User: The target is the DUF427 domain-containing protein from Arthrobacter, possibly just one domain of it: MPKAVWNNQVIAESATTVLVEGNHYFPKDSVKEEFFRPSPTQTTCPWKGQAHYVTLEADGKQSVDAGWFYPQPKDAAQNIKDHYAFWRDVVVTD
The starting antibody Fv is: VH: QVQLVQSGSELKKPGASVKVSCKASGYTFTDYDMNWVRQAPGQGLEWMGWINTYTGKPTYAQGFTGRFVFSLDTSVSTAYLQISSLKAEDTAVYYCAREIASLDSDPPPRDPLGVWGQGTTVTVSS VL: DIQMTQSPSTLSASVGDRVTITCRASQSIFEQLAWYQQKPGKAPKLLIYKATNLQSGVPSRFSGSGSGTEFTLTISSLQPDDFATYYCQQYDRFPWTFGQGTKLEIK

Backbone model:
Amino acid sequence: MPKAVWNNQVIAESATTVLVEGNHYFPKDSVKEEFFRPSPTQTTCPWKGQAHYVTLEADGKQSVDAGWFYPQPKDAAQNIKDHYAFWRDVVVTD
Amino acid sequence: QVQLVQSGSELKKPGASVKVSCKASGYTFTDYDMNWVRQAPGQGLEWMGWINTYTGKPTYAQGFTGRFVFSLDTSVSTAYLQISSLKAEDTAVYYCAREIASLDSDPPPRDPLGVWGQGTTVTVSS
Amino acid sequence: DIQMTQSPSTLSASVGDRVTITCRASQSIFEQLAWYQQKPGKAPKLLIYKATNLQSGVPSRFSGSGSGTEFTLTISSLQPDDFATYYCQQYDRFPWTFGQGTKLEIK
């Protein structure tokens, strides 16, 4: 079962992730949003659309922009709408 | 072919303004952000920031939050760098640059700069 | 901001030599490291992305290694065309920053 671990805590876990470009995209209801802080960062993907980011924060530690999601994806990426993917110091396992 | 073509070299006096253009072709302009990179004579590369070509929102590196303005004209697939109140230390080559199109890029906030304009030399001299 | 420090600043080598240039990040950038080649009067050319991946059209004598804070660019058998300045760049977090460059001189 795919899960994401950060700061020795499971921050997302789901049997129903969507795998796109090698990234597990976790459904919004499977993530622990208490770790999320808003970020002004947005980037453009040519076929997925505008990526928005979250910063992870807990116990005085931060991981800036360590998660991303597509709130309004382009047509080809509708299957990951409001799903979260993670990188940097987040360990994602199958 | 994906190409970035910049406007020609500029010779300016201190206090003047300059506007460098970067015309993109061979791809959908609003699908990739546009970066600006400065190189002073005999110096290394310095990232100035980028502009989101879909939203038009610029992001500036710390040293470039004043006299430097990024803008777009999406109708002609062109990005602009405007520098006001020119100083001698603004003498440099200015590059526009786009990220590579990595479909297997993991993770995705960004890819490095694989497409570069030829550079525009701005010389500020009295 | 993440500082990128290259060494050496200048490197002299002969055709056929194995050349190694190093780049150190002040904080972990994971694998988000690129290498560029720049010849006088020309725009930089991307050689390596994600620390180890060879960009299309780049000769196989170029390779990259490392992760975290320590990275290397290797040219396995130096050719005359490789005389240039080389830059590393982190693209892990803004602001993106470049190393100060390594000038590779043939001789």
């Amino acid at each position: 079962m795919p899960k994401a671990v950060w700061n020795n805590q499971v921050i997302a876990e789901s049997a129903t992730t969507v795998l796109v470009e090698g990234n597990h995209y976790f459904p919004k209801d499977s993530v622990k949003e208490e770790f999320f802080r808003p970020s002004p960062t947005q980037t453009t993907c040519p076929w997925k659309g505008q990526a928005h980011y979250v910063t992870l924060e807990a116990d005085g530690k931060q991981s800036v922009d360590a998660g991303w999601f597509y709130p309004q994806p382009k047509d080809a990426a509708q299957n990951i709408k409001d799903h979260y993917a993670f990188w940097r110091d987040v360990v994602v396992t199958d | 072919q994906v190409q970035l073509v910049q406007s020609g070299s500029e010779l300016k006096k201190p206090g003047a303004s300059v506007k460098v253009s970067c015309k993109a072709s061979g791809y959908t302009f609003t699908d990739y952000d546009m970066n600006w990179v400065r190189q002073a004579p005999g110096q290394g590369l310095e990232w100035m920031g980028w502009i989101n070509t879909y939203t038009g929102k610029p992001t500036y590196a710390q040293g470039f939050t004043g006299r430097f303005v990024f803008s777009l004209d999406t109708s002609v697939s062109t990005a602009y760098l405007q520098i006001s109140s020119l100083k001698a230390e603004d003498t440099a080559v200015y590059y526009c640059a786009r990220e590579i199109a990595s479909l297997d890029s993991d993770p995705p906030p960004r890819d490095p700069l694989g497409v570069w304009g030829q550079g525009t030399t701005v010389t500020v001299s009295s | 901001d993440i500082q990128m420090t290259q060494s050496p600043s200048t490197l002299s080598a002969s055709v056929g030599d194995r050349v190694t240039i190093t780049c150190r990040a002040s904080q972990s950038i994971f694998e988000q490291l690129a290498w560029y080649q720049q010849k006088p009067g020309k725009a930089p050319k991307l050689l390596i992305y994600k620390a180890t991946n060879l960009q299309s059209g780049v000769p196989s004598r170029f390779s990259g290694s490392g992760s975290g804070t320590e990275f290397t660019l290797t040219i396995s058998s130096l050719q005359p065309d490789d005389f240039a300045t080389y830059y590393c760049q982190q693209y892990d977090r803004f602001p993106w920053t470049f190393g100060q460059g390594t000038k590779l001189e043939i001789k």
Where does it sit?

Advisor: The structures and binding outcomes here all come from computation, not measurement. HC and LC mark the antibody's heavy and light chains, and each chain is numbered sequentially. HC CDR-H1 and CDR-H2 meet target T43, T44, P46, Q50 and K74, while CDR-H3 lies against target Y53, W68 and W87. The LC reaches target W87, R88 and D89. Each trial is compared with the reference, the best design so far.

User: What happens with HC D33K + LC F30V?

Advisor: HC D33 hydrogen-bonds to target T44, and LC F30 rests on target R88 and D89. The pair is predicted to weaken binding and is dropped. The variant has no reliable pose. Lysine cannot accept a hydrogen bond as aspartate does, and valine covers less surface, so either could be responsible.

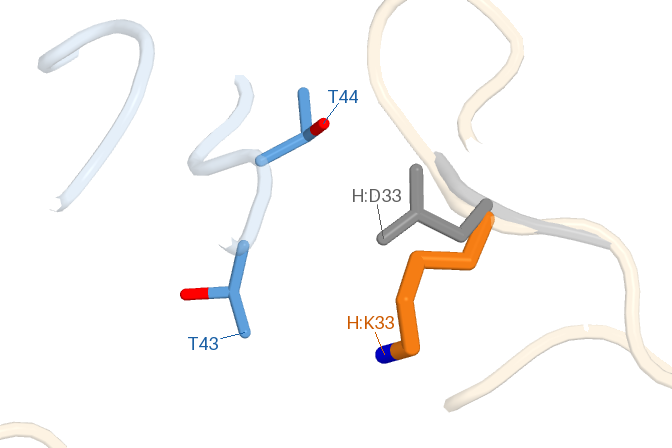
HC D33K, with the variant overlaid on the earlier pose, is shown by target T43 and T44, with the old side chain gray, the new one orange and target residues blue. Throughout, dashed lines are the polar contacts of just the one model drawn; only those that persist from model to model count as bonds in the text.

User: And LC Q55E?

Advisor: LC Q55, in CDR-L2, makes no lasting contact with the target. Predicted binding is essentially unchanged, so the reference stays. Glutamate makes none either, and its charge is probably too distant to matter.

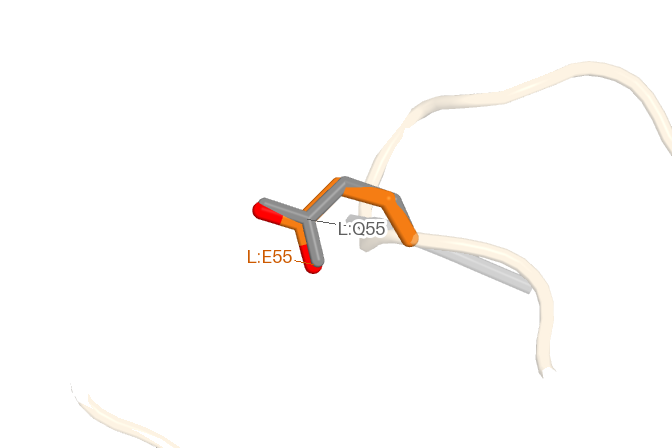
LC Q55E is shown with no target residue near enough to draw.

User: What about HC P109H?

Advisor: HC P109, in CDR-H3, sits against target Y53 and W87. The predicted effect is neutral, and proline stays. Histidine finds no consistent partner, and the contacts do not explain why that costs so little.

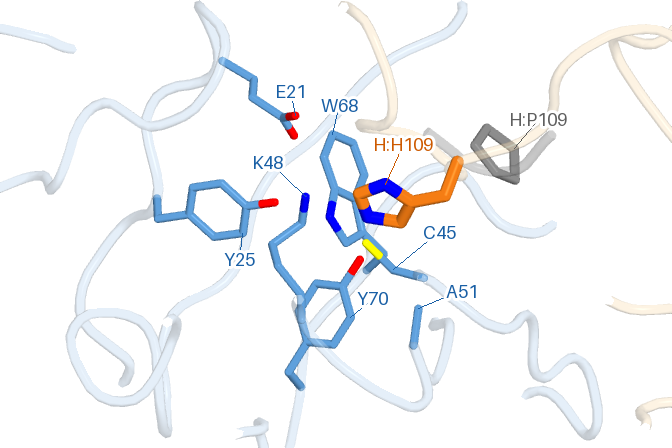
HC P109H is shown among target residues including C45, W68 and Y70.

User: How does LC F30Y do?

Advisor: The CDR-L1 phenylalanine lies on target R88 and D89. The variant is predicted to bind about as tightly, and is not kept. Tyrosine still leans on R88, which suggests that the added hydroxyl contributes little.

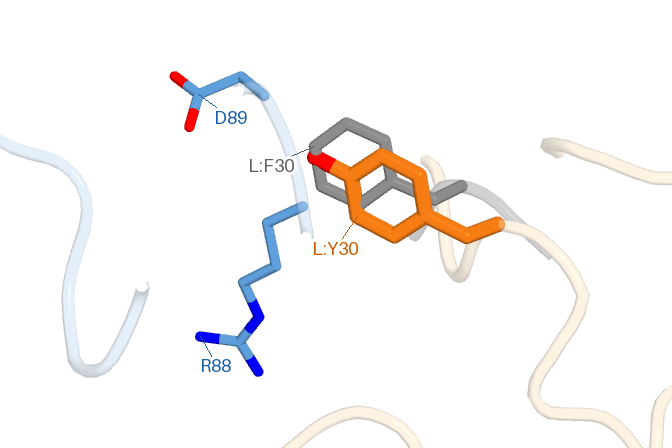
LC F30Y is shown beside target R88 and D89.

User: What comes of HC T30I + HC Y54N?

Advisor: HC T30 grazes target T44, and HC Y54, in CDR-H2, rests against target Q50. Predicted binding hardly moves, so neither edit is adopted. Isoleucine still only brushes T44, and asparagine just reaches Q50. The ring at HC 54 may be dispensable, though the edits could offset each other.

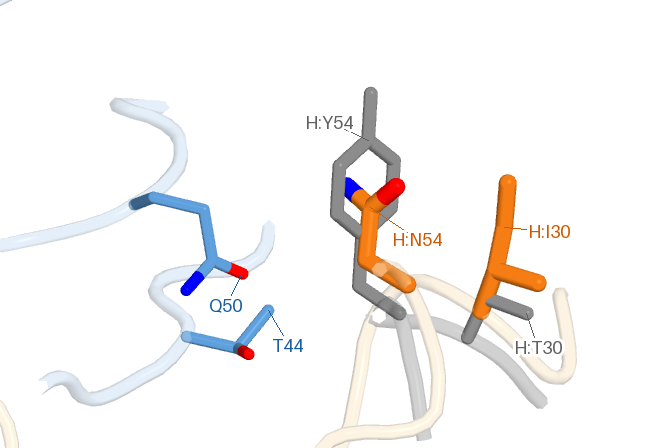
HC Y54N and HC T30I are shown near target T44 and Q50.

User: And HC Y54F + LC R93Y?

Advisor: HC Y54 lies on target Q50, while LC R93, in CDR-L3, puts a positive charge near target R88. Together the edits are predicted to strengthen binding, and both enter the reference. HC F54 keeps the Q50 contact, and LC Y93 now lies against R88. Trading charge repulsion for a ring, which suits arginine's flat tip, is a plausible cause, but neither edit is tested alone.

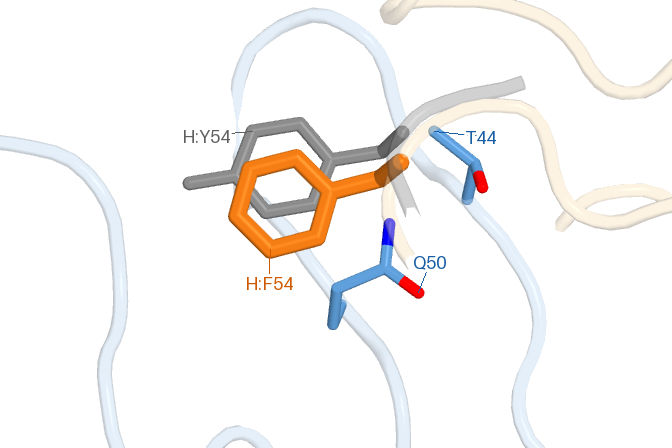
HC Y54F is shown with target T44 and Q50.

User: What does HC P107M + LC F30Y do?

Advisor: HC P107 touches target W68 and W87, and LC F30 touches target R88. This variant is predicted to bind more tightly and becomes the reference. HC M107 rests on W87, and LC Y30 stays on R88. Nearby, HC P108 meets target W68, while HC P109 gains a backbone hydrogen bond to target T43 and contact with T44. LC F30Y alone was neutral on the starting design, which hints that replacing the rigid proline lets CDR-H3 settle better.

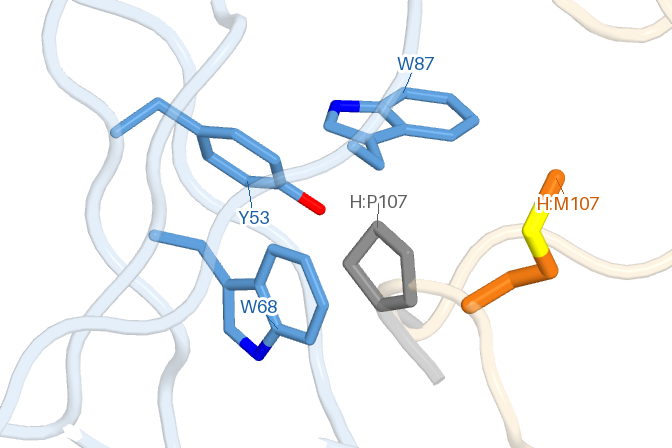
HC P107M is shown with target Y53, W68 and W87.

User: What about HC Y32L + LC Y30E?

Advisor: HC Y32 covers target P46, and LC Y30 leans on target R88. The predicted effect is strongly negative, so both tyrosines stay. No trustworthy pose emerges. Each edit removes a ring from a contact, and glutamate might be repelled by target D89 despite the neighbouring R88, but their shares cannot be separated.

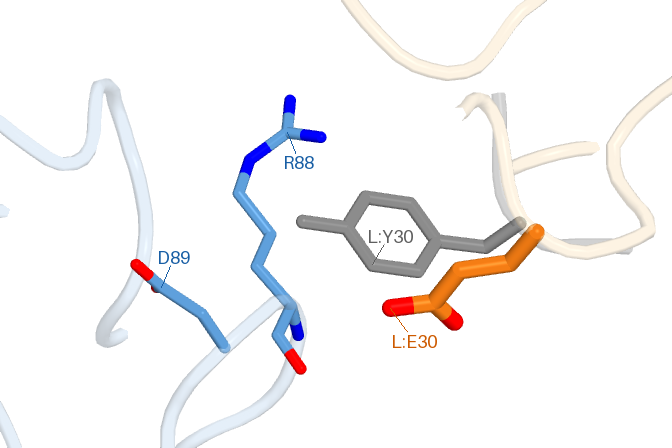
LC Y30E is shown next to target R88 and D89.

User: How does HC D106N + HC R110K fare?

Advisor: HC D106 skims target E21 and N23. HC R110 lies on target Y53 and W87 and forms a salt bridge with D65, but sits near the positive R88. Little change in binding is predicted, and the reference stands. Asparagine skims target G22 and N23, and HC P109 loses some contact with target T43. Lysine reproduces arginine's contacts, favorable and unfavorable alike, which probably explains the tie.

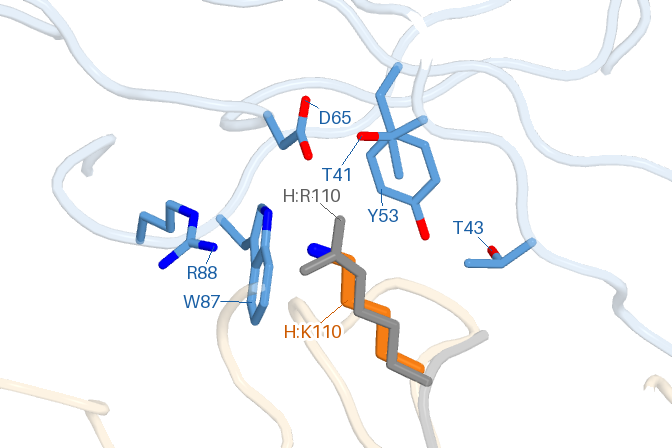
HC R110K is shown among target Y53, D65, W87 and R88.

User: And HC D31Y + HC M107P?

Advisor: HC D31 touches target P46 and forms a salt bridge with K74, while HC M107 rests on target W87. The pair is predicted to impair binding severely and is discarded. Its pose is too uncertain to read. Tyrosine cannot keep the salt bridge, and proline undoes an adopted edit. Since earlier designs held a pose with that proline, I suspect the lost charge matters, though it is not isolated.

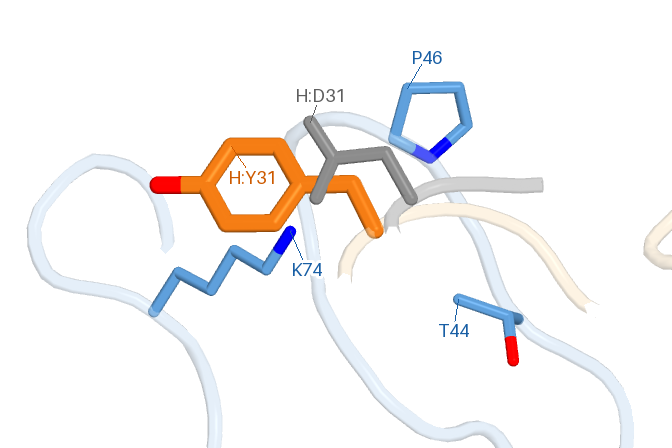
HC D31Y is shown with target T44, P46 and K74.

User: What happens with HC M107P + HC P109H?

Advisor: HC M107 sits on target W87. HC P109 now nestles against target T43, T44, C45 and A51, with its backbone hydrogen-bonded to T43. The variant is predicted to bind far more weakly, and the reference holds. No dependable pose is found. These same two residues were tolerated together in the earlier HC P109H trial, so the surrounding sequence may matter, but no contacts are available to show how.

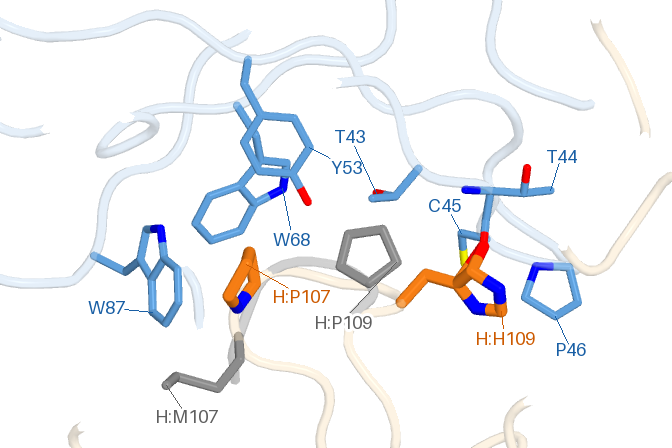
HC P109H and HC M107P are shown with target residues including T43, Y53, W68 and W87.

User: What about HC R110F?

Advisor: The arginine lies on target Y53 and W87, paired with D65 but close to R88. The edit is predicted to improve binding and is carried forward. Phenylalanine fits against target T41, T43, Y53 and W87. HC P109 gains target Y53 and W68 as HC P108 releases them, and it loses its hydrogen bond to T43. HC D33 also nestles against target T44. A neutral ring probably suits these aromatic neighbours and ends the repulsion from R88, outweighing the lost salt bridge.

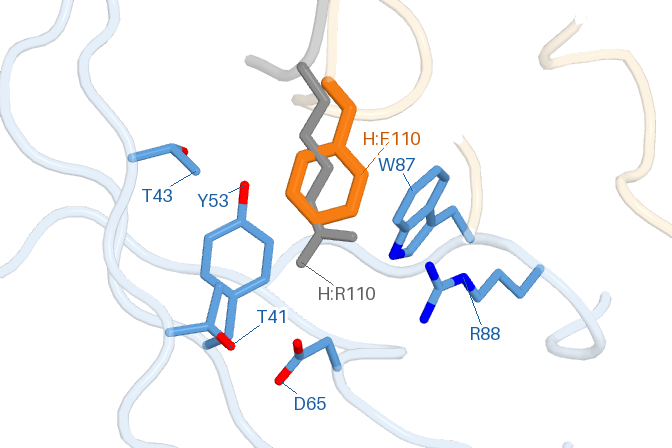
HC R110F is shown among target T41, T43, Y53, D65, W87 and R88.

User: And HC W50T + HC F110D?

Advisor: HC W50 rests on target T43, and HC F110 on target T41, T43, Y53 and W87. The predicted effect is large and negative, so neither edit is kept. Threonine has no stable contact, and aspartate retains only T43. HC D33 loses its packing and backbone hydrogen bond at target T44, and LC Y93 leaves target R88. Removing both rings likely loosens the wider interface, though either edit could dominate.

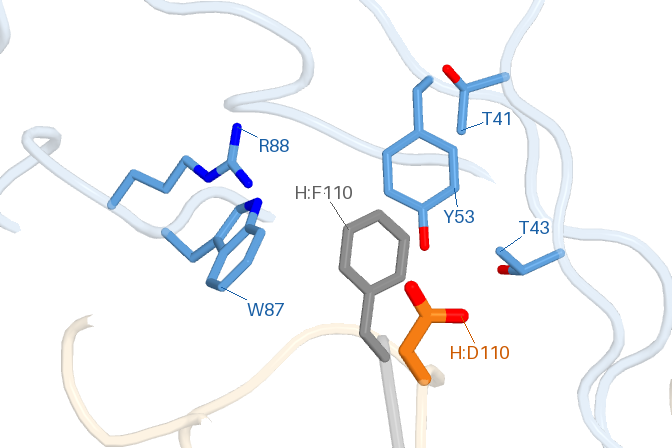
HC F110D is shown with target T41, T43, Y53, W87 and R88.

User: How does HC F110V do?

Advisor: The phenylalanine spans target T41, T43, Y53 and W87. Valine is predicted to weaken binding greatly and is rejected. It reaches only T43 and W87, while HC D33, W50 and P109 lose packing on target T44, T43 and W87, respectively. Hydrophobicity alone seems insufficient. Arginine, lysine and phenylalanine all reach Y53, so the position probably needs size as well.

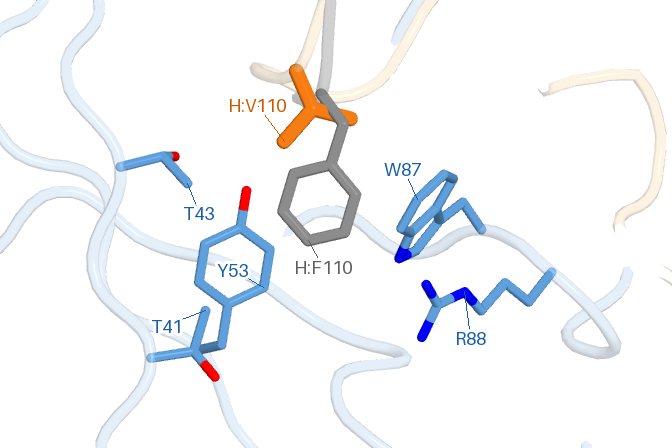
HC F110V is shown with target T41, T43, Y53, W87 and R88.

User: What comes of HC Y32F?

Advisor: This CDR-H1 tyrosine lies on target P46. Predicted binding stays about level, and tyrosine remains. Phenylalanine makes the same contact, suggesting that the ring, a common partner for proline, matters more than the hydroxyl.

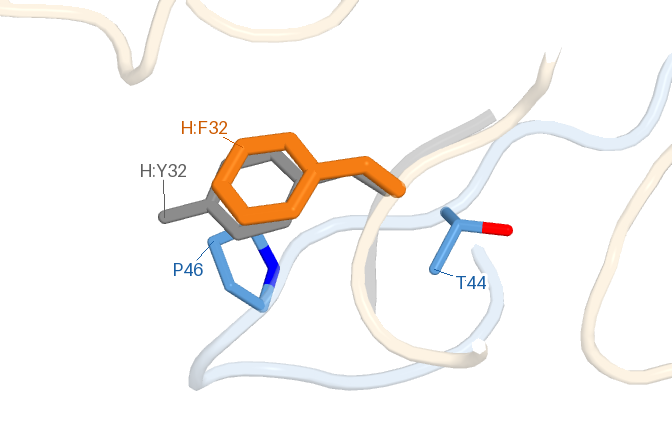
HC Y32F is shown beside target T44 and P46.

User: And HC P109F?

Advisor: In this reference, HC P109 is tucked against target Y53, W68 and W87. The edit is predicted to impair binding sharply, so proline stays. Phenylalanine merely grazes target T43 and Y53, HC P108 takes over W68, and HC D33 loses packing on target T44. Proline's compact shape probably matters in the loop as it now sits, although histidine was tolerated in the starting design.

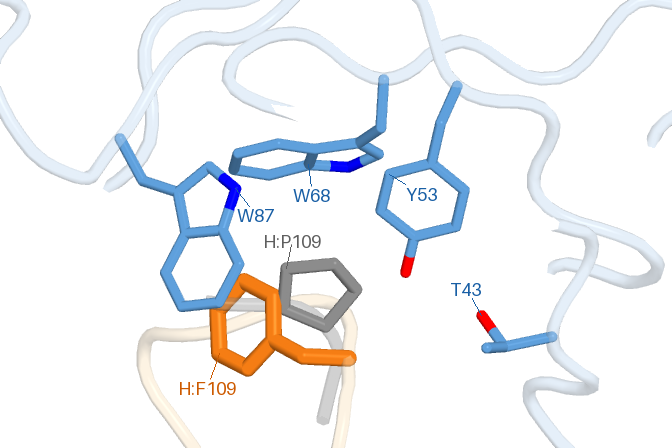
HC P109F is shown with target T43, Y53, W68 and W87.

User: What about LC Y30L?

Advisor: LC Y30 touches target R88 and D89. The predicted effect is negligible, and the reference is unchanged. Leucine keeps the R88 contact, so a sizeable nonpolar surface appears to be enough here, aromatic or not.

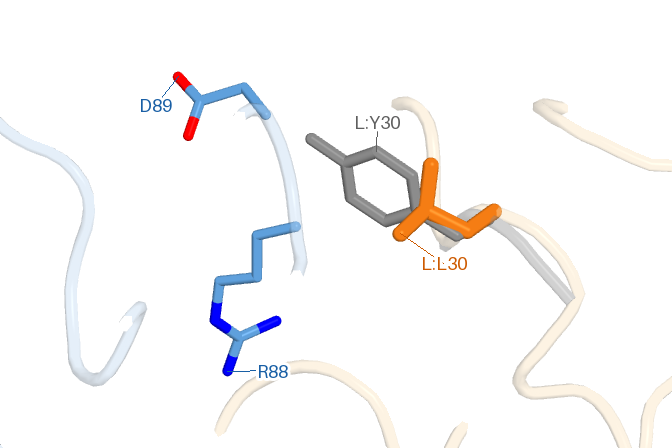
LC Y30L is shown next to target R88 and D89.

User: How does LC F94Y fare?

Advisor: LC F94, in CDR-L3, only brushes target T41. The variant is predicted to bind more tightly and becomes the reference. Tyrosine lightly touches target T41 and T43. Its hydroxyl may suit these polar threonines, but such faint contacts do not really explain the gain.

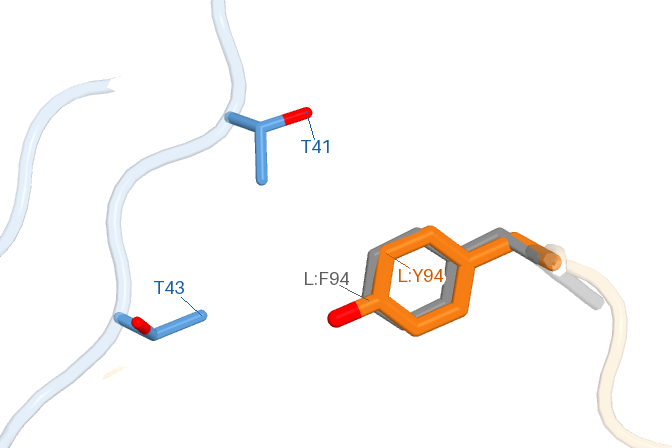
LC F94Y is shown near target T41 and T43.

User: Which design is best overall?

Advisor: The best carries HC Y54F + HC P107M + HC R110F + LC F30Y + LC R93Y + LC F94Y. It is predicted to bind far more tightly than the start, with a confidently modelled interface.
Its sequence is: VH: QVQLVQSGSELKKPGASVKVSCKASGYTFTDYDMNWVRQAPGQGLEWMGWINTFTGKPTYAQGFTGRFVFSLDTSVSTAYLQISSLKAEDTAVYYCAREIASLDSDMPPFDPLGVWGQGTTVTVSS VL: DIQMTQSPSTLSASVGDRVTITCRASQSIYEQLAWYQQKPGKAPKLLIYKATNLQSGVPSRFSGSGSGTEFTLTISSLQPDDFATYYCQQYDYYPWTFGQGTKLEIK

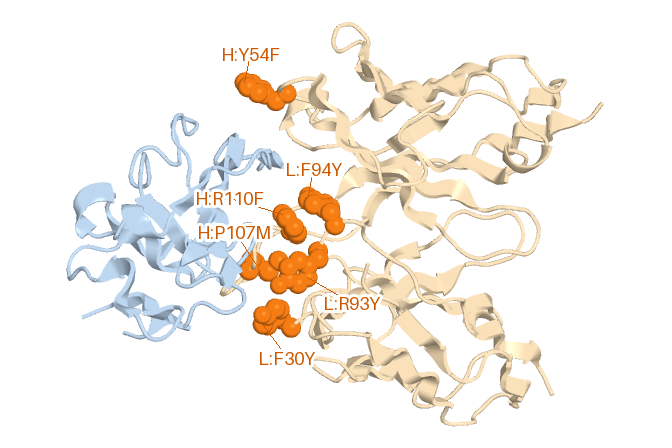
The whole final complex is shown with the target pale blue, the binder pale orange and the side chains that differ from the start as orange spheres.

User: What does this target want from a binder?

Advisor: The predictions favor nonpolar CDR-H3 side chains against target Y53, W68 and W87: compact proline at HC 109 and a large neutral ring at HC 110. They also favor methionine over proline at HC 107, whose backbone hydrogen-bonds to target N23 in the final model, though that edit is never tested alone.

Around this patch, the favored design keeps HC D33 and N52 hydrogen-bonded to target T44, HC W50 on target T43, HC D31 paired with target K74, and a ring at HC 32 over target P46. Target R88 is met by a salt bridge from LC D92, tyrosine at LC 93 and an aromatic residue or leucine at LC 30. Tyrosine is preferred at LC 94, for unclear reasons.

The predictions argue most directly against shrinking HC 110 to valine or enlarging HC 109 to phenylalanine. On the weaker evidence of paired edits, they also discourage losing the aspartates at HC 31 and 33, removing the rings at HC 32 and 50, or placing valine or glutamate at LC 30. They lean against positive charge beside target R88 as well.